Nanobody mutations at the surface of a glutaredoxin

The starting design is a nanobody (VHH) that sits against helices and neighboring loops of glutaredoxin from Eubacteriales.

Target sequence: MKKVIMYGSPMCGDCVEAKKVLEAEQIRYGYVDVTAGMAHLKKFLNLRDNRPEFDAVKAEGKIGIPCFVVDDKDLYIMLPEDLDVLR

Starting nanobody: QVQLQESGGGLVMTGGSLRLSCAVSGRIYGLLNLAWFRQAPGKEREFVSGMTIVTKKTYSADSVKDRFTISRDKTKNTVYLQMNSLKPEDTAVYYCAADNEYASSEEALARPYYYWGQGTQVTVSS

Here is the predicted structure of the unmutated complex.
């Protein structure tokens, strides 16, 4: 079973829909609400500032959530089409 | 923004077959659902068939479920509607639709979508 951390916000529609998918597919995940406070925001910004997967997102002026980090290694922005990468 | 472009419509005899195609382009990451709707003259637009992209389920309206099949070619980002045993009642403009709202039932997939194609005419003659 993989360790999945989802970065998102209840104010983000794509995040709300992604959570419904993960729960319906019984995928365990930890959730970091990037709008809950400064500590969570800083944790997300460290990823966003240092991971190249965010390069296009930053160029477009977008936040980059939902974001999924798997086993502290692989990073996906938006739900991956192949959910097995999260299992 | 997502662009949808249907093709493959035309005139066909009762009992015949057609395959509709819908090319999906633009900002396609994050889409969760793809569907076909149709609208006959003077009628409300109605759900025909739909699929969930990530959870990989398909649903079709009762009137077509033994005759129509939705499918997707991920490498071409193309959605298909294979229509067999066509009847005059199937005459309509067929629309491809897409959105990102989670759906787990036919009722959920039959709801209004955010992105729509321009439509392609299917005419089934006697």
């Amino acid at each position: 079973m993989k360790k999945v951390i989802m970065y998102g916000s209840p104010m983000c529609g794509d995040c709300v829909e992604a959570k419904k998918v993960l729960e319906a597919e019984q995928i365990r995940y930890g959730y970091v609400d990037v709008t809950a406070g400064m500590a969570h925001l800083k944790k997300f910004l460290n990823l966003r500032d240092n991971r190249p997967e965010f390069d296009a997102v930053k160029a477009e002026g977008k936040i980059g959530i939902p974001c999924f980090v798997v086993d502290d290694k692989d990073l996906y922005i938006m739900l991956p089409e192949d959910l097995d990468v999260l299992r | 923004q997502v662009q949808l472009q249907e093709s493959g419509g035309g005139l066909v005899m009762t009992g015949g077959s057609l395959r509709l195609s819908c090319a999906v382009s633009g900002r396609i990451y994050g889409l969760l659902n793809l569907a076909w709707f149709r609208q006959a003259p003077g009628k409300e637009r109605e759900f025909v068939s739909g699929m969930t992209i990530v959870t990989k389920k398909t649903y079709s309206a009762d009137s077509v479920k033994d005759r129509f099949t939705i499918s997707r070619d991920k490498t071409k980002n193309t959605v298909y509607l294979q229509m067999n045993s066509l009847k005059p009642e199937d005459t309509a403009v067929y629309y491809c639709a897409a959105d990102n709202e989670y759906a787990s039932s036919e009722e959920a997939l039959a709801r209004p979508y955010y992105y729509w194609g321009q439509g392609t005419q299917v005419t089934v003659s006697s």

All structures and binding effects described here come from computation, and none has been measured in a laboratory. Numbering runs sequentially along each chain, not by an antibody scheme, and every mutation is in the nanobody.

In CDR3, Tyr102 lies across target Lys20, Val21 and Ala24 and forms a backbone hydrogen bond with target Glu17, while Asn100 hydrogen-bonds to target Asp14. In CDR2, Ile53, Val54 and Thr55 meet target Glu81, Leu83 and Glu25, respectively. In CDR1, Tyr29 rests on target Met78, and Arg27 forms a salt bridge with target Asp14 while sitting near the like charge of target Lys62. Framework Arg72 and Lys74 both pair with target Glu81. Each variant is made from, and compared with, the best design so far, called the baseline.

Q: Ile53 touches target Glu81, and Tyr102 covers the target helix around Val21. What does Ile53→Leu/Tyr102→Met do?

A: Predicted affinity falls, and the variant cannot be placed reliably on the target. Flexible methionine may be a poor substitute for a flat ring, though the reshaped side chain at 53 could also matter.

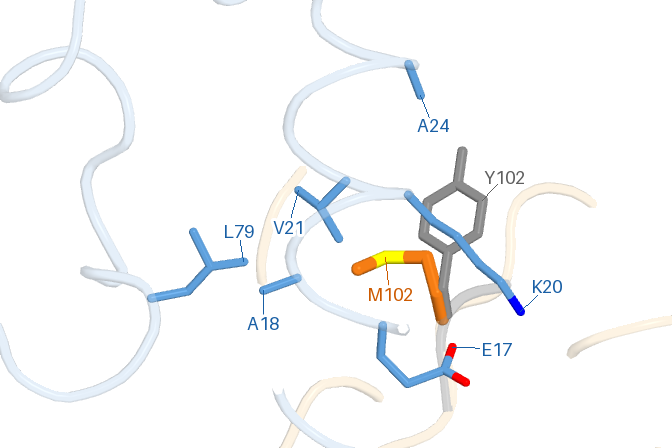
Tyr102→Met overlaid on the baseline pose near target Lys20, Val21 and Ala24, with the old side chain gray, the new one orange and target residues blue. These views use one predicted model apiece and draw its polar contacts as dashes; the discussion ignores those that don't recur across predictions.

Q: Leu32 grazes target Glu17, Val21 and Leu79, and Val54 rests against target Leu83. How does Leu32→Arg/Val54→Trp fare?

A: The pair is computed to be unfavorable, with no dependable binding arrangement. Both replacements are larger and may crowd this partly nonpolar patch.

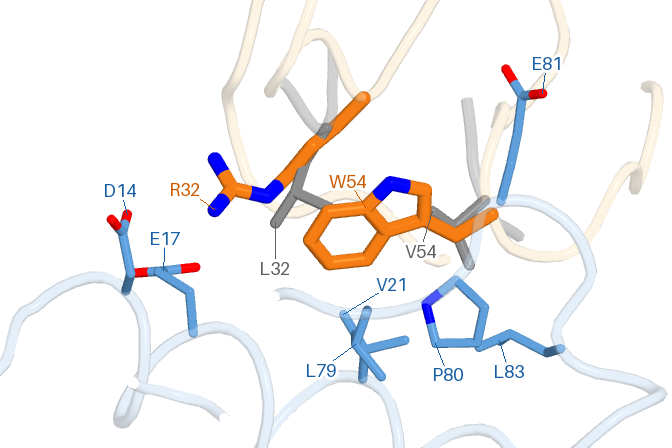
Val54→Trp and Leu32→Arg near target Val21, Leu79 and Leu83.

Q: What about Tyr29→Ala/Leu32→Trp/Tyr102→Ile, which replaces the rings on target Met78 and Val21 along with the lightly engaged leucine?

A: Predicted affinity is lower, and the nanobody's position becomes uncertain. Losing the ring at 102 or adding bulk at 32 could be responsible, but the effects cannot be separated.

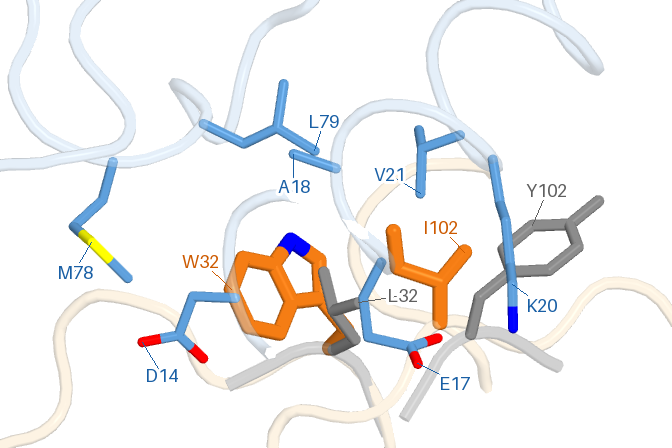
Tyr102→Ile and Leu32→Trp overlaid on the baseline pose near target Glu17, Lys20 and Val21.

Q: Asn100 hydrogen-bonds to target Asp14, and Glu101 brushes target Glu17. What follows from Asn100→Tyr/Glu101→Lys?

A: Predicted affinity is essentially unchanged, so the baseline stays. Both new residues only skim target Glu17, and the hydrogen bond disappears. Elsewhere, Lys57 gains a salt bridge with target Glu25 and Arg27 is no longer close to target Lys62, so gains and losses may cancel.

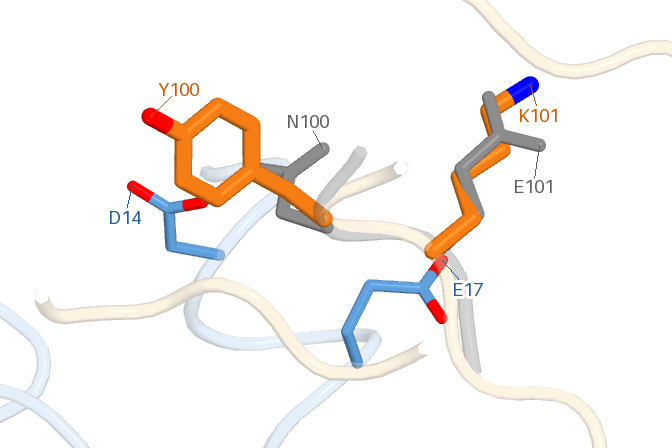
Asn100→Tyr and Glu101→Lys with target Asp14 and Glu17.

Q: Tyr29 leans on target Met78 and Tyr102 on the target helix. What if Tyr29→Phe/Tyr102→Phe removes just their hydroxyls?

A: This is expected to reduce affinity, and no clear pose emerges. At least one hydroxyl seems to matter, although the starting contacts do not show why.

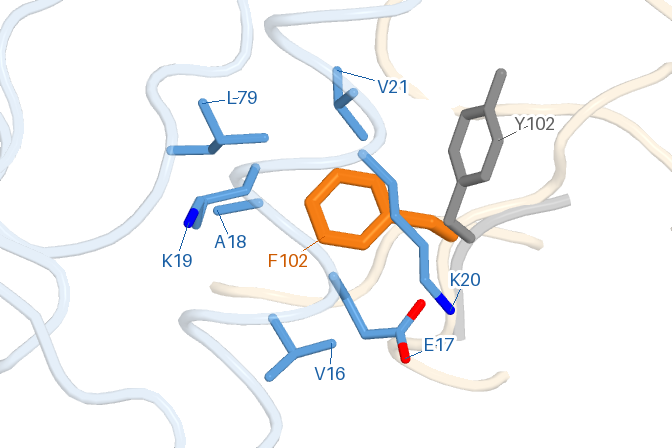
Tyr102→Phe overlaid on the baseline pose near target Glu17, Lys20 and Val21.

Q: What happens when Tyr29→Thr/Val54→Gly shrinks the residues touching target Met78 and Leu83?

A: Predicted affinity decreases, leaving no trustworthy view of the contacts. Glycine removes a nonpolar side chain and may loosen CDR2, though threonine at 29 could contribute.

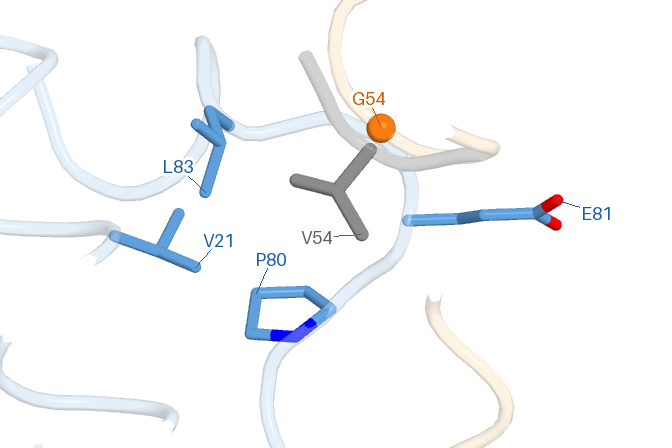
Val54→Gly overlaid on the baseline pose near target Val21, Glu81 and Leu83.

Q: Arg27 pairs with target Asp14, while Val54 and Thr55 meet target Leu83 and Glu25. What is the effect of Arg27→Met/Val54→Phe/Thr55→Tyr?

A: The combination is computed to be unfavorable, and its placement is unresolved. Methionine cannot form a salt bridge, and adjacent aromatic rings may not fit where small side chains sit.

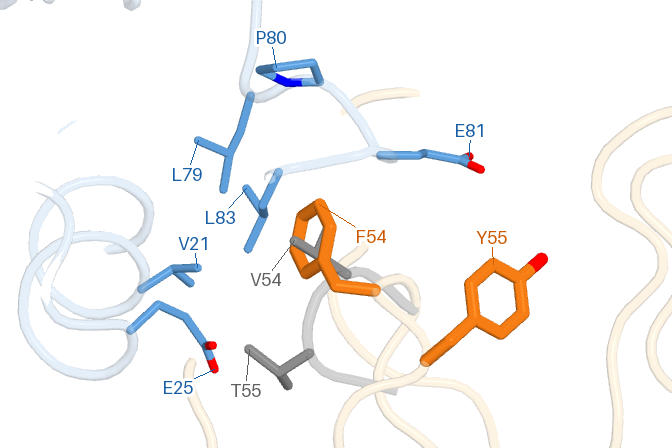
Val54→Phe and Thr55→Tyr near target Val21, Glu25 and Leu83.

Q: Tyr29 contacts target Met78, Asn100 bonds to target Asp14, and Glu101 lies near target Glu17. How does Tyr29→Glu/Asn100→Arg/Glu101→Arg compare?

A: Predicted affinity rises, and this variant becomes the baseline. Arg101 settles against target Glu17, while Arg100 only grazes target Asp14 and Glu17, and Glu29 hardly reaches target Met78. Val54 gains contact with target Glu81, and Lys57 forms a salt bridge with target Glu25. A more positive CDR3 plausibly suits the acidic helix, but no single mutation can be credited.

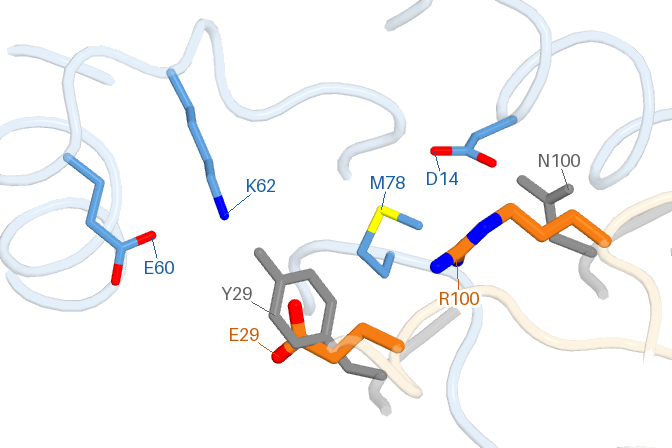
Asn100→Arg and Tyr29→Glu near target Asp14, Lys62 and Met78.

Q: Glu29 now brushes target Met78, Arg101 lies against target Glu17, and Glu106 has no lasting target contact. What does Glu29→Tyr/Arg101→Glu/Glu106→Arg do?

A: Predicted affinity falls. Tyr29 regains its fuller contact with target Met78, but Glu101 only skims target Glu17, possibly because like charges repel. Since Arg100 remains, it apparently cannot secure the earlier gain in this combination.

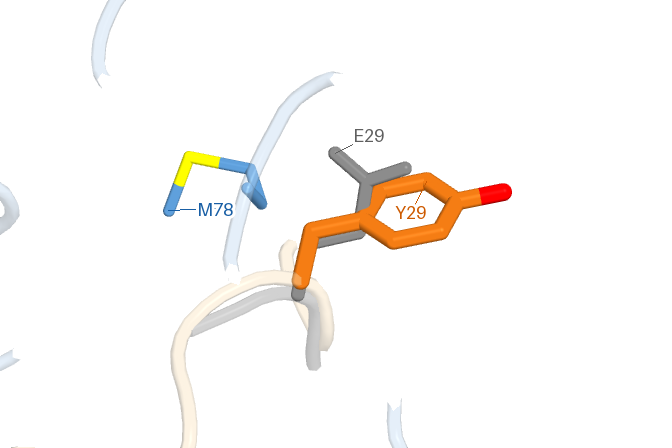
Glu29→Tyr beside target Met78.

Q: Arg100 lightly touches target Asp14 and Glu17. What comes of Arg100→Lys?

A: Predicted affinity holds about level, and arginine stays. Lysine makes the same glancing contacts, suggesting that either positive side chain serves here.

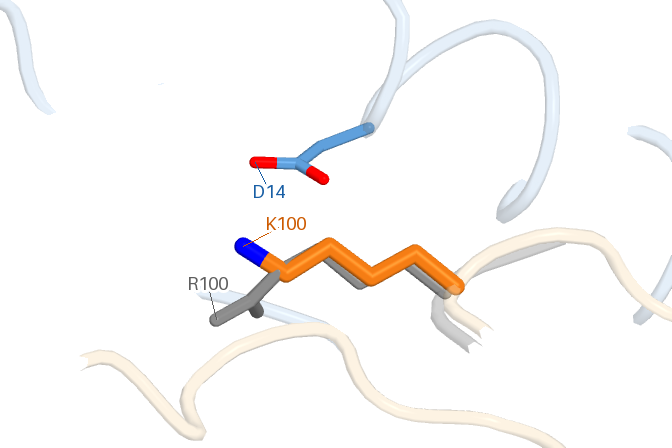
Arg100→Lys beside target Asp14.

Q: Arg27 sits near target Lys62, Thr55 against target Glu25, and Tyr102 across the target helix. How does Arg27→Gly/Thr55→Asn/Tyr102→Ser fare?

A: Predicted affinity falls sharply, with no reliable pose. Serine cannot cover the surface that tyrosine does, which may outweigh any relief of charge repulsion at 27.

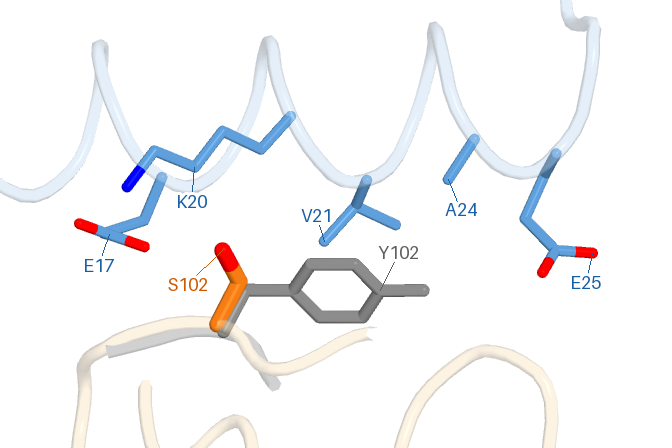
Tyr102→Ser overlaid on the baseline pose near target Lys20, Val21 and Ala24.

Q: What about Ile53→Asn/Thr55→Lys/Tyr102→Met, at residues touching target Glu81, Glu25 and the Val21 patch?

A: This is expected to reduce affinity greatly, and the binding geometry is uncertain. Lysine could in principle pair with target Glu25, but giving up both the isoleucine and the ring probably costs more.

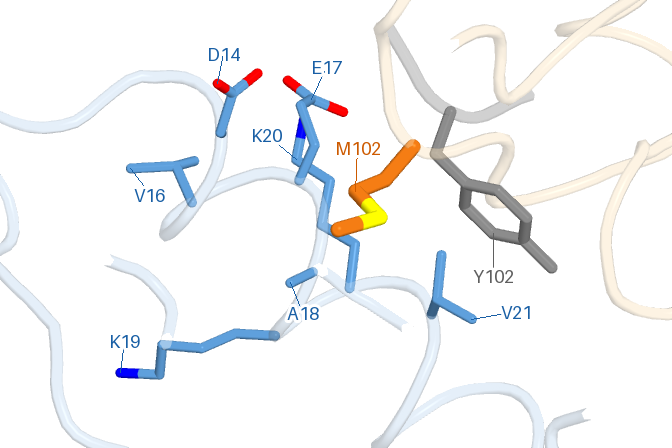
Tyr102→Met overlaid on the baseline pose near target Glu17, Lys20 and Val21.

Q: Arg100 skims target Asp14 and Glu17, and Tyr102 covers target Lys20, Val21 and Ala24. What does Arg100→Leu/Tyr102→Lys bring?

A: Predicted affinity is much lower, and the new contacts cannot be assigned. A likely reason is that positive charge leaves an acidic neighborhood and appears near target Lys20, in place of the ring.

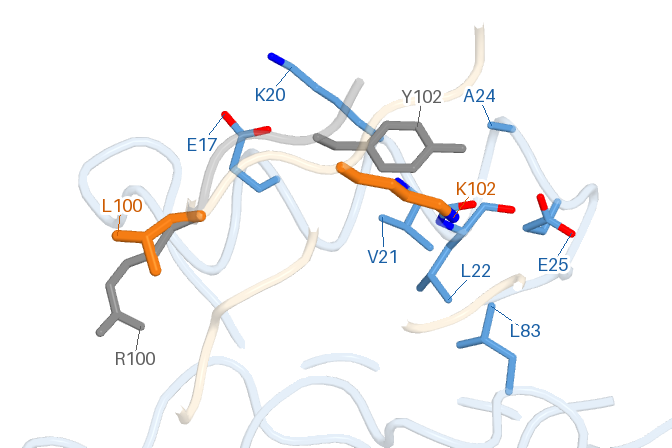
Tyr102→Lys and Arg100→Leu overlaid on the baseline pose near target Glu17, Lys20 and Val21.

Q: Lys57 forms a salt bridge with target Glu25, while Tyr114 makes no consistent target contact. What is the effect of Lys57→Arg/Tyr114→Asp?

A: Predicted affinity increases, and both mutations are carried forward. Neither new residue keeps in touch with the target, and the contacts of Val54 with target Glu81 and of Arg101 with target Glu17 are lost. The contacts do not explain this gain.

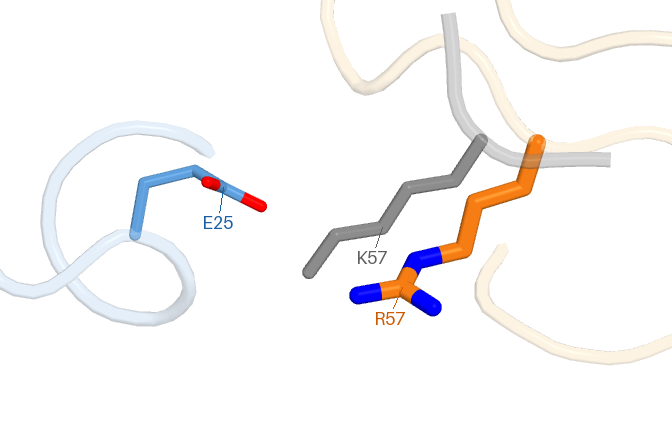
Lys57→Arg with target Glu25.

Q: Leu32 now rests on target Val21, which Tyr102 also covers. How does Leu32→Tyr/Tyr102→Lys compare?

A: It is computed to be strongly unfavorable, without a credible docking position. A ring at 32 apparently cannot make up for the one removed at 102, and may itself crowd the interface.

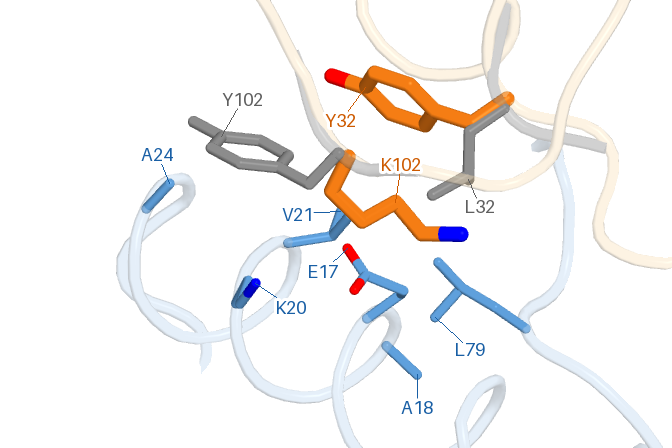
Tyr102→Lys and Leu32→Tyr overlaid on the baseline pose near target Lys20, Val21 and Leu79.

Q: Glu106, Ala108 and Ala110 in CDR3 have no sustained contact with the target. What follows from Glu106→Leu/Ala108→Glu/Ala110→Arg?

A: Predicted affinity is higher, and all three join the baseline. The new side chains also lack stable target contacts, so any explanation, such as altered loop shape or charge, is speculative.

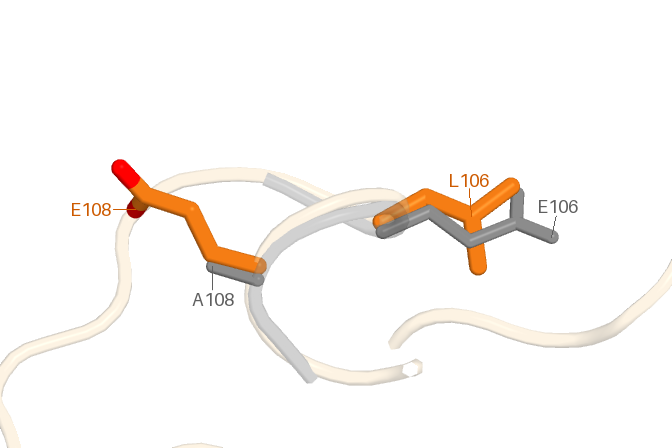
Glu106→Leu and Ala108→Glu, with no target residue near enough to be drawn.

Q: In this baseline, Glu29 lies against target Met78. What does Glu29→Ala do?

A: It is expected to enhance affinity, and it is kept. Alanine still contacts target Met78, probably sparing the cost of holding a charge against a nonpolar side chain. Ala29 also appears in the unfavorable variant with Trp32 and Ile102, a reminder that a combined result says little about each member.

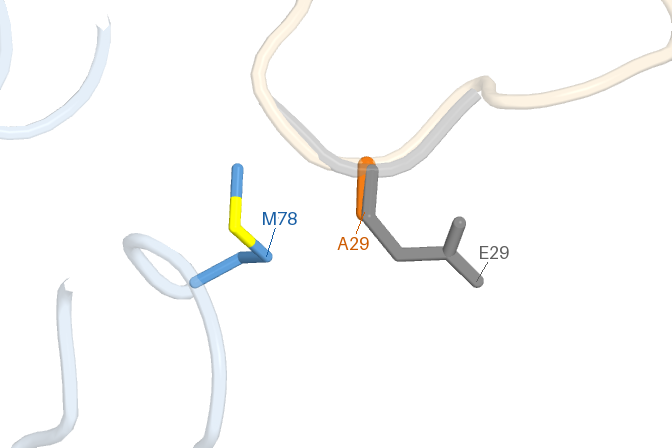
Glu29→Ala beside target Met78.

Q: Leu32 meets target Val21, Ile53 meets target Glu81, and Arg100 grazes target Asp14 and Glu17. How does Leu32→Arg/Ile53→Leu/Arg100→Leu fare?

A: Predicted affinity decreases steeply, and no well-defined complex forms in the model. The variant may mismatch the surface twice, putting a charge against valine and a nonpolar group beside acids.

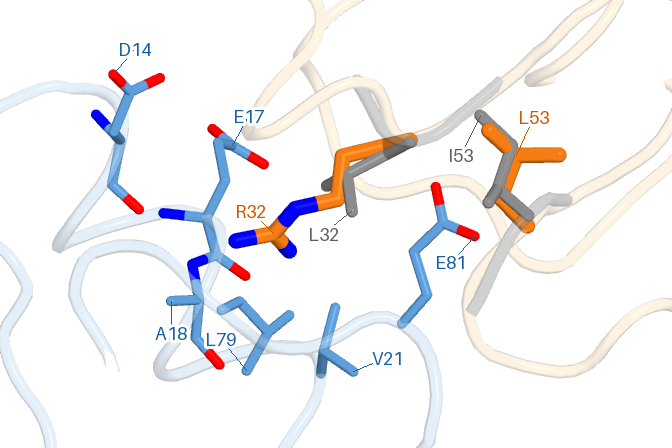
Leu32→Arg and Ile53→Leu overlaid on the baseline pose near target Val21, Leu79 and Glu81.

The best design overall is the baseline reached with Glu29→Ala. Relative to the start it carries Tyr29→Ala/Lys57→Arg/Asn100→Arg/Glu101→Arg/Glu106→Leu/Ala108→Glu/Ala110→Arg/Tyr114→Asp. Its predicted affinity is far higher, and its interface is modelled with confidence.

Final nanobody: QVQLQESGGGLVMTGGSLRLSCAVSGRIAGLLNLAWFRQAPGKEREFVSGMTIVTKRTYSADSVKDRFTISRDKTKNTVYLQMNSLKPEDTAVYYCAADRRYASSLEELRRPYDYWGQGTQVTVSS

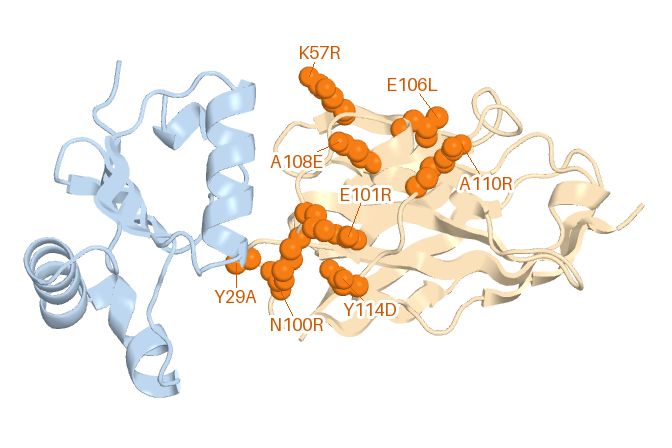
The final complex, with the target pale blue, the nanobody pale orange and side chains that differ from the start as orange spheres.

The predictions favor a binder that keeps Tyr102 across target Lys20, Val21 and Ala24, with its backbone hydrogen bond to target Glu17. Every variant replacing it has lower predicted affinity, although each also carries other mutations. Around it, they favor modest, mostly nonpolar side chains: Leu32 on target Val21, Val54 among target Val21, Leu79 and Leu83, Ile53 on target Glu81, and Thr55 on target Glu25. Framework Arg72 supplies a salt bridge to target Glu81.

At binder position 29, beside target Met78, alanine is favored over glutamate, the only gain traced to a single mutation. Positive residues at 100 and 101 appear to suit the acidic helix, though neither is a firm contact in the final model, and changes outside the direct interface can also raise predicted affinity. On the evidence of combined mutations, the predictions disfavor replacing Tyr102, placing arginine or an aromatic ring at 32, and exchanging Val54 for glycine or a bulky ring.